Sequence edits in a minibinder designed against FabZ

The target is the 3-hydroxyacyl-[acyl-carrier-protein] dehydratase FabZ from Shewanella denitrificans.

Target sequence: MSNQLNTMDIKEILKYLPHRYPFLLIDRVLDFTRGESLHAIKNVTINEPFFQGHFPVQPVMPGVLILEAMAQATGLLAFKTMSEEPSPNVLYYFAGIDKARFKRVVGPGDQIHFHVKMIKERRGIGVFIGEAYVDGELACSAEIMCARREISK

Starting binder sequence: GNARARRQIRELRRMVEEARDDPGQKRRFQAIVKQIVMSDADDDLVGQAYEAANAYPDVELERLAQ

Structure prediction before any mutation:
Amino acid sequence: MSNQLNTMDIKEILKYLPHRYPFLLIDRVLDFTRGESLHAIKNVTINEPFFQGHFPVQPVMPGVLILEAMAQATGLLAFKTMSEEPSPNVLYYFAGIDKARFKRVVGPGDQIHFHVKMIKERRGIGVFIGEAYVDGELACSAEIMCARREISK
Amino acid sequence: GNARARRQIRELRRMVEEARDDPGQKRRFQAIVKQIVMSDADDDLVGQAYEAANAYPDVELERLAQ
Repeated sequence: MSNQLNTMDIKEILKYLPHRYPFLLIDRVLDFTRGESLHAIKNVTINEPFFQGHFPVQPVMPGVLILEAMAQATGLLAFKTMSEEPSPNVLYYFAGIDKARFKRVVGPGDQIHFHVKMIKERRGIGVFIGEAYVDGELACSAEIMCARREISK
Repeated sequence: GNARARRQIRELRRMVEEARDDPGQKRRFQAIVKQIVMSDADDDLVGQAYEAANAYPDVELERLAQ
């Protein structure tokens, strides 16, 4: 039995996600199981561009960006589950969200741990449960729908 | 079942034809797609929902992908 985790560093993540700075919000995948789950992280730093406006009195990561990062994690799981290799002509985009809940403020110095689980996949549409943890405490949860789209050249 | 999914697909197709830059309509479209995916409808009908989702206008996403 292999003890090796299925990791993805930023170089590999860039092959699957089209997002780039400042909208790419996943730093590393720590493990995944095809068709089942993925564990990813984002390091939240004082240098995040969104802290310029959110908020001048206190830096707080916007909840919608926590959800966006979570959706990017679901996209990585979807891609690994449905394809063997990255393709520049295929992406998984955020197609919907439900039951979003925010339980804890996230700010500079936090490391967010995203745990996403595929609960349904049919014909290129994936539905996921996602949770985001900081210091072992639940910060955000949601149901996320991603859809595969093939992009002509 | 299948009868409901067929009615929902007709609604999705109408929404694609009438689609405007309306966040409320987009949210409803996405909810219907999710309902079909989570249902016991046949995979062919789920495929038709997927085709409707791909036809729904999303100018920002398409520009980003180029």

All structures and outcomes described here come from computation, and none is measured by experiment.

Under the Tyr56Met edit to the binder, interaction with the target is predicted to be essentially unaffected. Tyr56, in helix 3, has no lasting contact with the target, and methionine only grazes target Arg149. The position appears to lie at the margin of the interface, and the starting design remains the running best.

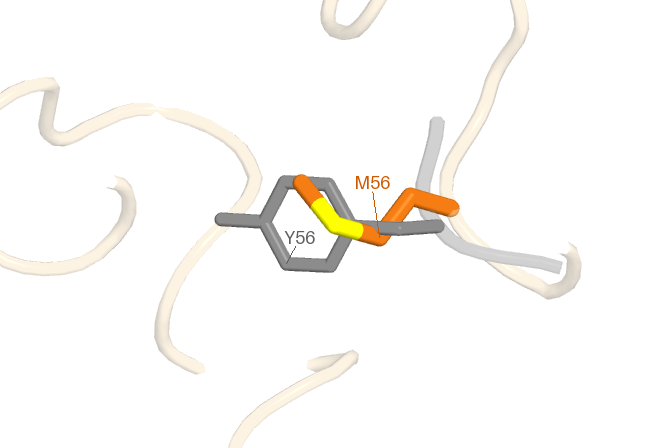
Close-up of Tyr56Met, with the old side chain gray and the new one orange; target residues, blue in close-ups, are too distant to be drawn here. Throughout, dashed lines are the polar contacts of just the one model drawn; a bond that most other predictions lack is treated as absent in the text.

The binder bearing Val37Glu/Met38Val/Glu62Gln is predicted to underperform the running best. In helix 2, Val37 rests against target Arg122 and Ile125 and hydrogen-bonds to Arg122 through its backbone, while Met38 covers target Lys120 and Val127. Glu62 only brushes target Arg149. The variant yields no reliable model of the complex, so its contacts are unknown. Placing a charge against Ile125 and shortening residue 38 may both be costly, and the edits are dropped.

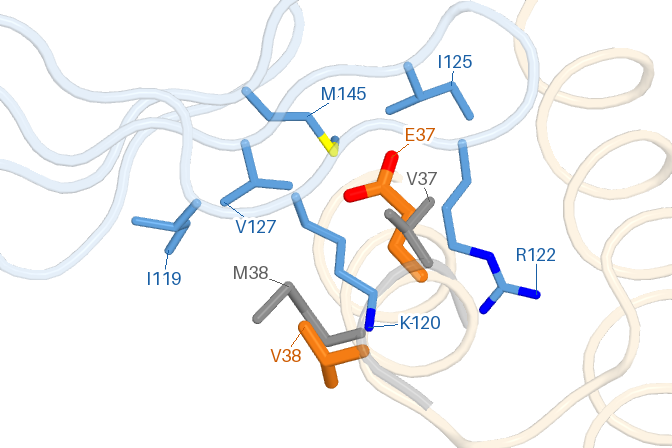
Val37Glu/Met38Val laid onto the earlier design's pose, near target Lys120, Arg122, Ile125 and Val127.

The Gly47Asp variant is expected to associate about as readily as the running best. Gly47, in helix 3, makes marginal contact with target Arg123, whereas aspartate lies against it and forms a salt bridge. The pairing brings no clear gain, perhaps because a loop arginine is already well solvated by water. Glycine is retained.

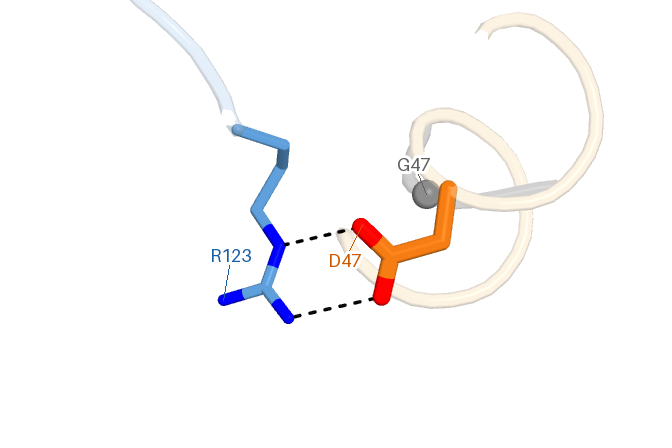
Gly47Asp beside target Arg123.

The modeled complex suggests that Tyr56Phe, versus the running best, does not appreciably change binding. Removing the hydroxyl leaves a ring that, like the earlier methionine, just reaches target Arg149. The result again suggests that this side chain contributes little, and tyrosine stays.

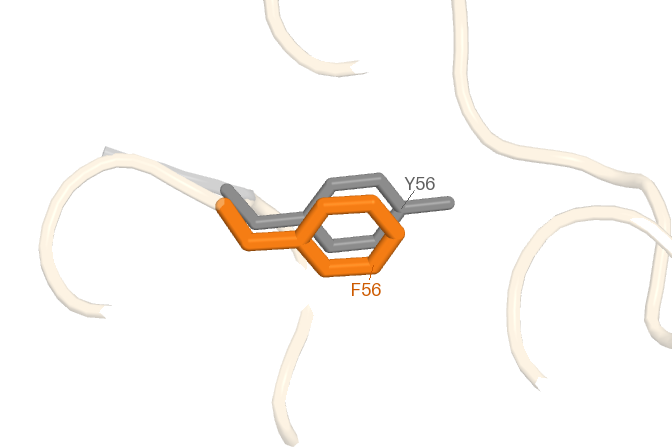
Tyr56Phe, with no target residue close enough to be drawn.

With Lys34Arg/Met38His, predicted binding goes down. Binder Lys34, in helix 2, forms salt bridges with target Asp98 and Glu143 and lies across Val127, which binder Met38 also touches. The variant cannot be placed on the target with confidence. Arginine preserves the charge but changes its shape and reach, and histidine is more polar and less flexible than methionine. Either could disturb this patch, and neither is kept.

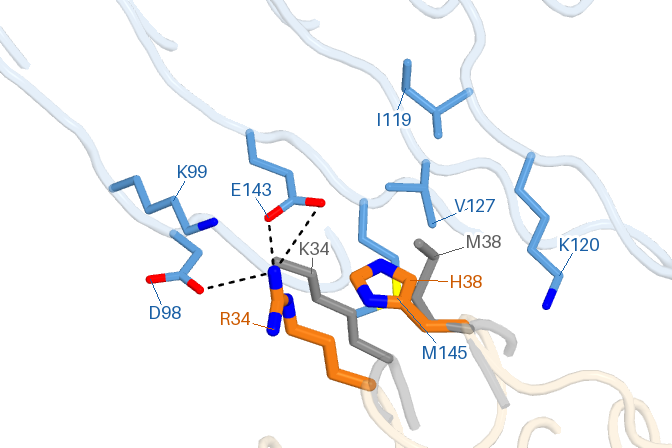
Lys34Arg/Met38His with target Asp98, Lys120, Val127 and Glu143 among the surrounding residues.

In the prediction, Gln30Ser/Pro57Tyr renders the binder stickier toward the target than the running best. In helix 2, serine keeps the hydrogen bond that Gln30 makes to the backbone of target Ala95, while giving up packing against Ala95 and Gly96. In helix 3, Pro57 has no persistent contact, but tyrosine settles against target Tyr93 and Arg149. Elsewhere, binder Val37 reaches target Lys120, the backbone of binder Ala53 hydrogen-bonds to target Tyr93, and binder Asp58 pairs with target Arg149.

An aromatic ring suits both a neighboring tyrosine and the flat charged end of an arginine, and removing proline may also regularize the helix. The contributions of the edits cannot be separated, and both are carried forward in the new running best.

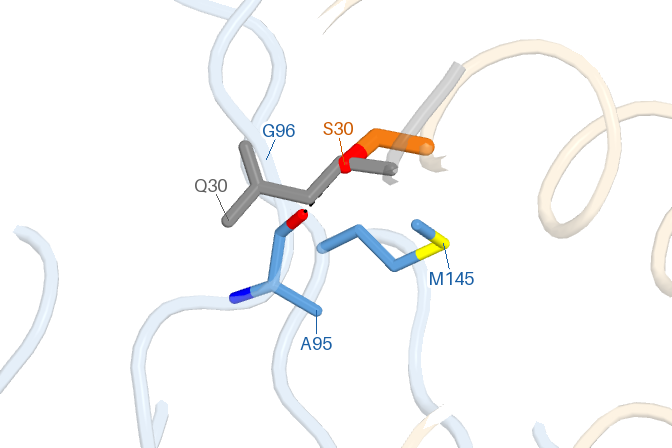
Gln30Ser near target Ala95, Gly96 and Met145.

Under the Ile36Leu/Val46Ile/Tyr50Leu edits, interaction with the target is predicted to be favored over that of the running best. Residue 36 only skims target Arg122 in either form. In helix 3, Ile46 keeps the contacts of valine with target Arg122 and Arg123, offering more hydrocarbon to their long side chains. Leu50 stays against target Ile125 but relinquishes the tyrosine's contacts with Gly124 and Arg148, including a hydrogen bond to the Arg148 backbone.

Binder Asn54 now bonds to that backbone instead, and binder Val33 gains contact with target Ile125. A smaller residue 50 may let the helices seat more closely, although no edit is tested alone. All three enter the running best.

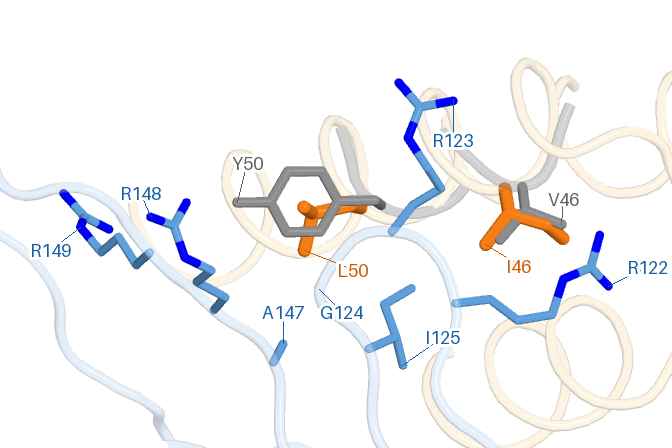
Tyr50Leu/Val46Ile facing target Arg122, Arg123, Ile125 and Arg148.

The binder bearing Ser30Trp/Ser39Glu/Ile46Tyr is predicted to underperform the running best by a wide margin. Trp30 spreads over target Tyr93, Ala95, Met145 and Ala147 but lacks the serine's bond to the Ala95 backbone. In the loop between helices 2 and 3, Glu39 loses the backbone hydrogen bond that Ser39 makes to target Arg122. Tyr46 still lies against target Arg122 and Arg123 and adds a bond to the Arg122 backbone.

Binder Asp40 and Asp43 gain salt bridges to target Lys120 and Arg123, respectively, and binder Leu50 reaches Arg123. However, binder Val33 leaves target Met145, and the backbones of binder Val37 and Ala53 lose their bonds to target Arg122 and Tyr93. The larger side chains plausibly displace the binder from a better fit, and the edits are discarded.

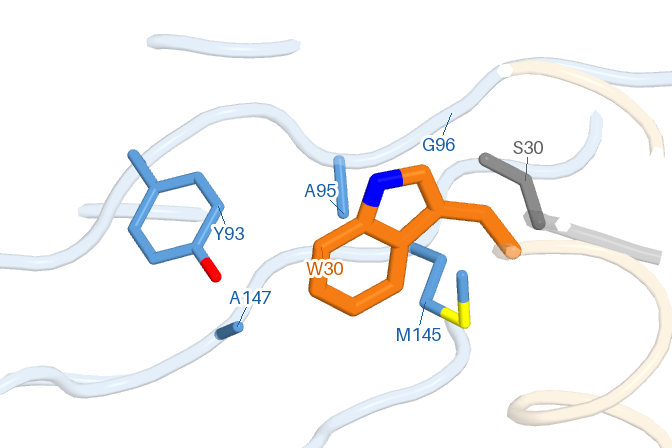
Ser30Trp with target Tyr93, Ala95, Gly96, Met145 and Ala147.

The Val33Phe/Lys34His/Ile46Glu variant is expected to associate far less readily than the running best, and no dependable pose emerges. Phenylalanine may crowd the site that binder Val33 fills against target Ile125 and Met145. Histidine, short and mostly neutral, is a poor substitute for Lys34 in pairing with target Asp98 and Glu143. Glutamate complements the charge of target Arg122 and Arg123 but sacrifices the nonpolar surface of Ile46. These explanations remain inferences, and none of the edits is retained.

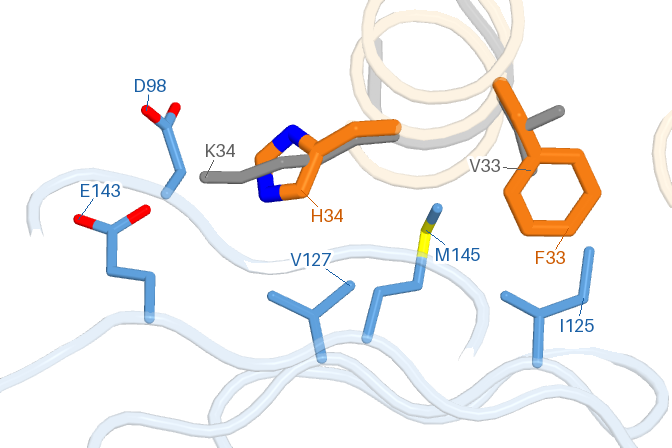
Lys34His/Val33Phe laid onto the earlier design's pose, near target Asp98, Ile125, Glu143 and Met145.

The modeled complex suggests that Asp42Tyr/Leu50Phe, versus the running best, loosens binding. Binder loop residue 42 remains in only glancing contact with target Arg122. Phe50 extends beyond target Ile125 to Gly124 and Arg148, much as the original tyrosine does, and binder Met38 reaches target Ile119. Meanwhile, binder Asn54 loses its hydrogen bonds to target Tyr93 and the Arg148 backbone, and binder Lys34 leaves target Met145. A ring at position 50 may obstruct Asn54, though an effect of Tyr42 cannot be excluded. The running best is unchanged.

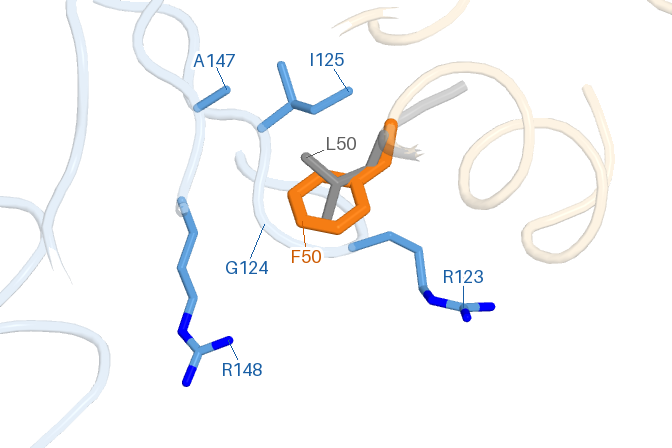
Leu50Phe near target Gly124, Ile125, Ala147 and Arg148.

With Ser39Trp, predicted binding goes down sharply. Residue 39 keeps its own backbone hydrogen bond to target Arg122, but nearby binder Val37 loses its equivalent bond, and binder Met38 picks up target Ile119. This single edit shows that the loop position is sensitive. Together with the earlier design containing Glu39, it suggests that a small serine helps shape the backbone around Arg122. Serine is kept.

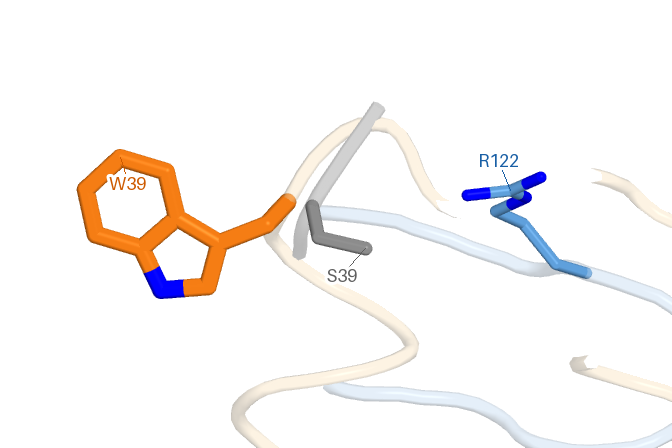
Ser39Trp beside target Arg122.

Gln48Arg is computed to leave the binder about as sticky toward the target as the running best. Neither side chain at this helix 3 position holds a contact with the target, so the added positive charge presumably faces solvent. The edit is not adopted.

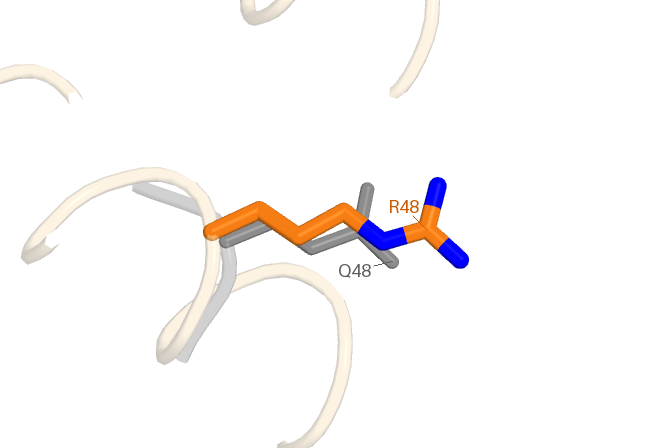
Gln48Arg, with no target residue within drawing distance.

Under the Asp43Asn edit, interaction with the target is predicted to be largely unaffected. At the start of helix 3, the salt bridge from Asp43 to target Arg122 becomes a neutral hydrogen bond, while packing and a backbone hydrogen bond to target Arg123 persist. Binder Lys34 loses contact with target Met145 at no evident cost. Shape and hydrogen bonding seem to matter more than charge at position 43, and aspartate remains in the running best.

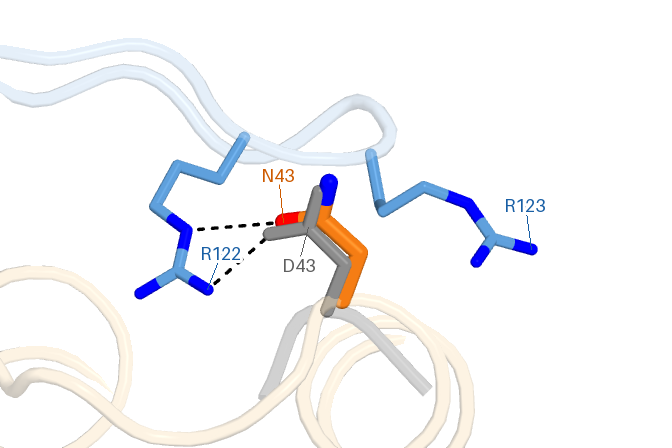
Asp43Asn with target Arg122 and Arg123.

The binder bearing Asp43Asn/Asp44Ser/Leu50Ile is predicted to fall far short of the running best, and its position on the target is uncertain. Because Asp43Asn is tolerated alone, the loss probably involves the other edits or the combination. Binder Asp44 has only slight contact with target Arg123, but its replacement together with Asp43 strips negative charge from beside the target's arginine-rich segment. Isoleucine branches closer to the backbone than leucine and may fit poorly against target Ile125. The edits are set aside.

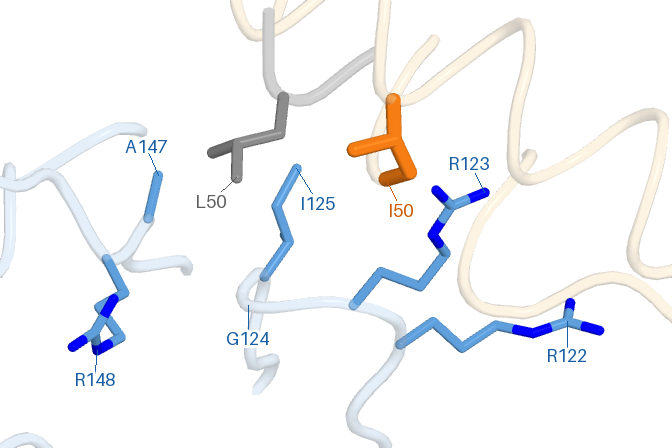
Leu50Ile near target Gly124, Ile125, Ala147 and Arg148.

The Ile46Thr/Leu50Lys/Ala53Glu variant is expected to associate much less readily than the running best, and it gives no trustworthy pose. The edits make the contact face of helix 3 more polar. Threonine reduces the nonpolar surface offered to target Arg122 and Arg123, lysine replaces the leucine against target Ile125, and glutamate adds bulk and charge where the Ala53 backbone bonds to target Tyr93. Loss of hydrophobic packing is a likely cause, and none is carried forward.

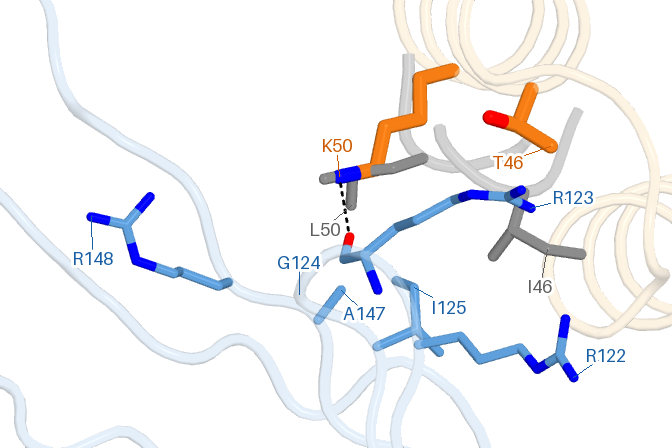
Leu50Lys/Ile46Thr facing target Arg122, Arg123, Ile125 and Arg148.

The modeled complex suggests that Leu61Asp, versus the running best, tightens binding. Leu61, late in helix 3, scarcely reaches target Arg149, whereas aspartate forms a salt bridge with it. The hydrogen bonds from binder Ala53 and Asn54 to target Tyr93 disappear, so they seem dispensable. Charge pairing may pay off here because binder Tyr57 and Asp58 already help hold Arg149 in place. The edit joins the running best.

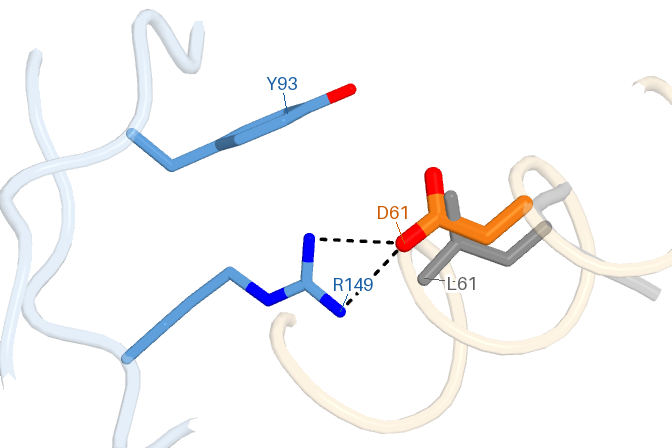
Leu61Asp with target Tyr93 and Arg149.

With Met38Asp/Asn54Tyr, predicted binding goes down steeply. Asp38 exchanges the methionine's packing against target Lys120 for a salt bridge. Tyr54 preserves the asparagine's bond to the target Arg148 backbone and its contact with Arg149, and also leans on Arg148. Binder Tyr57 gains a bond to the target Ala95 backbone, but both Tyr57 and Asp61 lose their hold on target Arg149, and binder Lys34 loses its salt bridge to target Asp98. These losses appear to outweigh the new contacts, and neither edit is kept.

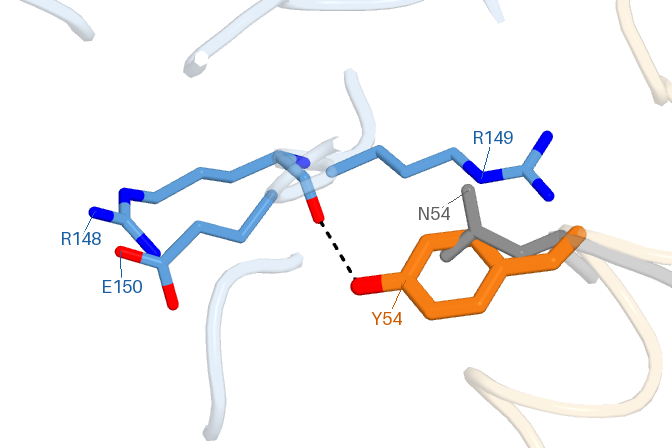
Asn54Tyr near target Arg148, Arg149 and Glu150.

In the prediction, Asp42Thr/Asn54Arg/Tyr57Val renders the binder far less sticky toward the target than the running best. Residue 42 stays peripheral to target Arg122. Arg54 forfeits the asparagine's bond to the target Arg148 backbone and only grazes Arg148, Arg149 and Glu150, bringing positive charge near the arginines. Val57 still meets target Tyr93 and Arg149 but no longer reaches Ala95. The edits at 54 and 57 are the likelier causes, and all three are dropped.

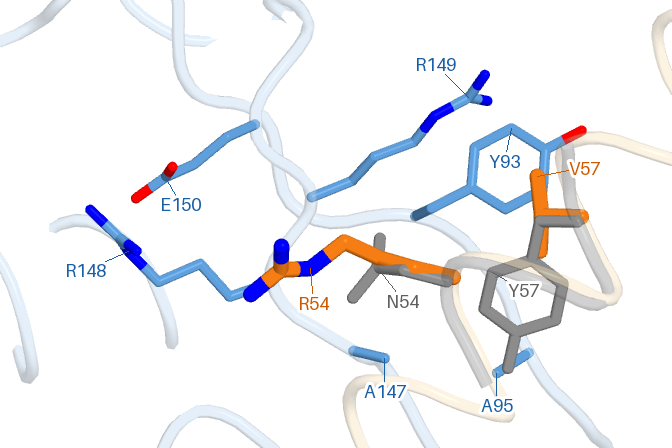
Tyr57Val/Asn54Arg with target Tyr93, Ala95, Arg148, Arg149 and Glu150.

The best design overall carries Gln30Ser/Ile36Leu/Val46Ile/Tyr50Leu/Pro57Tyr/Leu61Asp. It is predicted to bind far better than the starting design, and its interface is modeled with confidence.

Final binder sequence: GNARARRQIRELRRMVEEARDDPGQKRRFSAIVKQLVMSDADDDLIGQALEAANAYYDVEDERLAQ

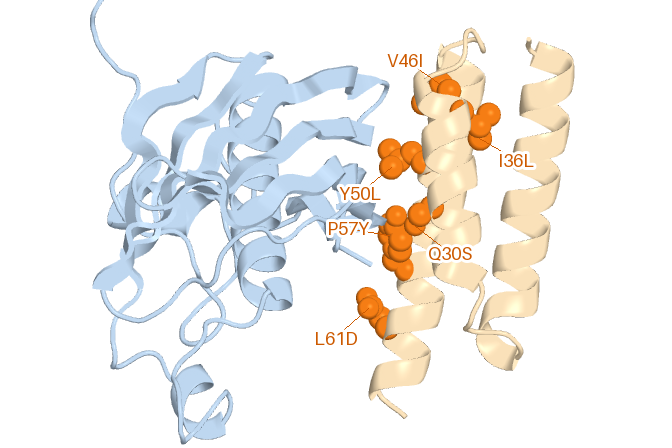
The whole final complex, with the target pale blue, the binder pale orange and the side chains that differ from the start shown as orange spheres.

Against FabZ, the predictions favor a binder with moderately sized nonpolar side chains at the center of the interface. Binder Val33, Val37 and Leu50 gather around target Ile125, with Met38 against target Lys120 and Ile46 against target Arg122 and Arg123. Polar groups flank this center. Binder Ser30 and Asn54 bond to the target backbone at Ala95 and Arg148, respectively, and binder Lys34 pairs with target Asp98 and Glu143. Target Arg122 is held by the backbones of binder Val37, Ser39 and Ala41 and by aspartate or asparagine at position 43. Target Arg149 is best met by an aromatic ring at binder position 57 and acidic side chains at 58 and 61.

The predictions disfavor bulk at binder position 39, which is shown by a single edit. Combined edits suggest also avoiding large rings at 30, 33, 46, 50 and 54, polar or charged replacements at 37, 38, 46 and 50, and substitution of Lys34 or Asn54. The changes tried at 47, 48 and 56 make little difference. An added salt bridge or a broader contact is not enough in itself, and the favored designs are those that preserve the central packing and the backbone bonds to Arg122.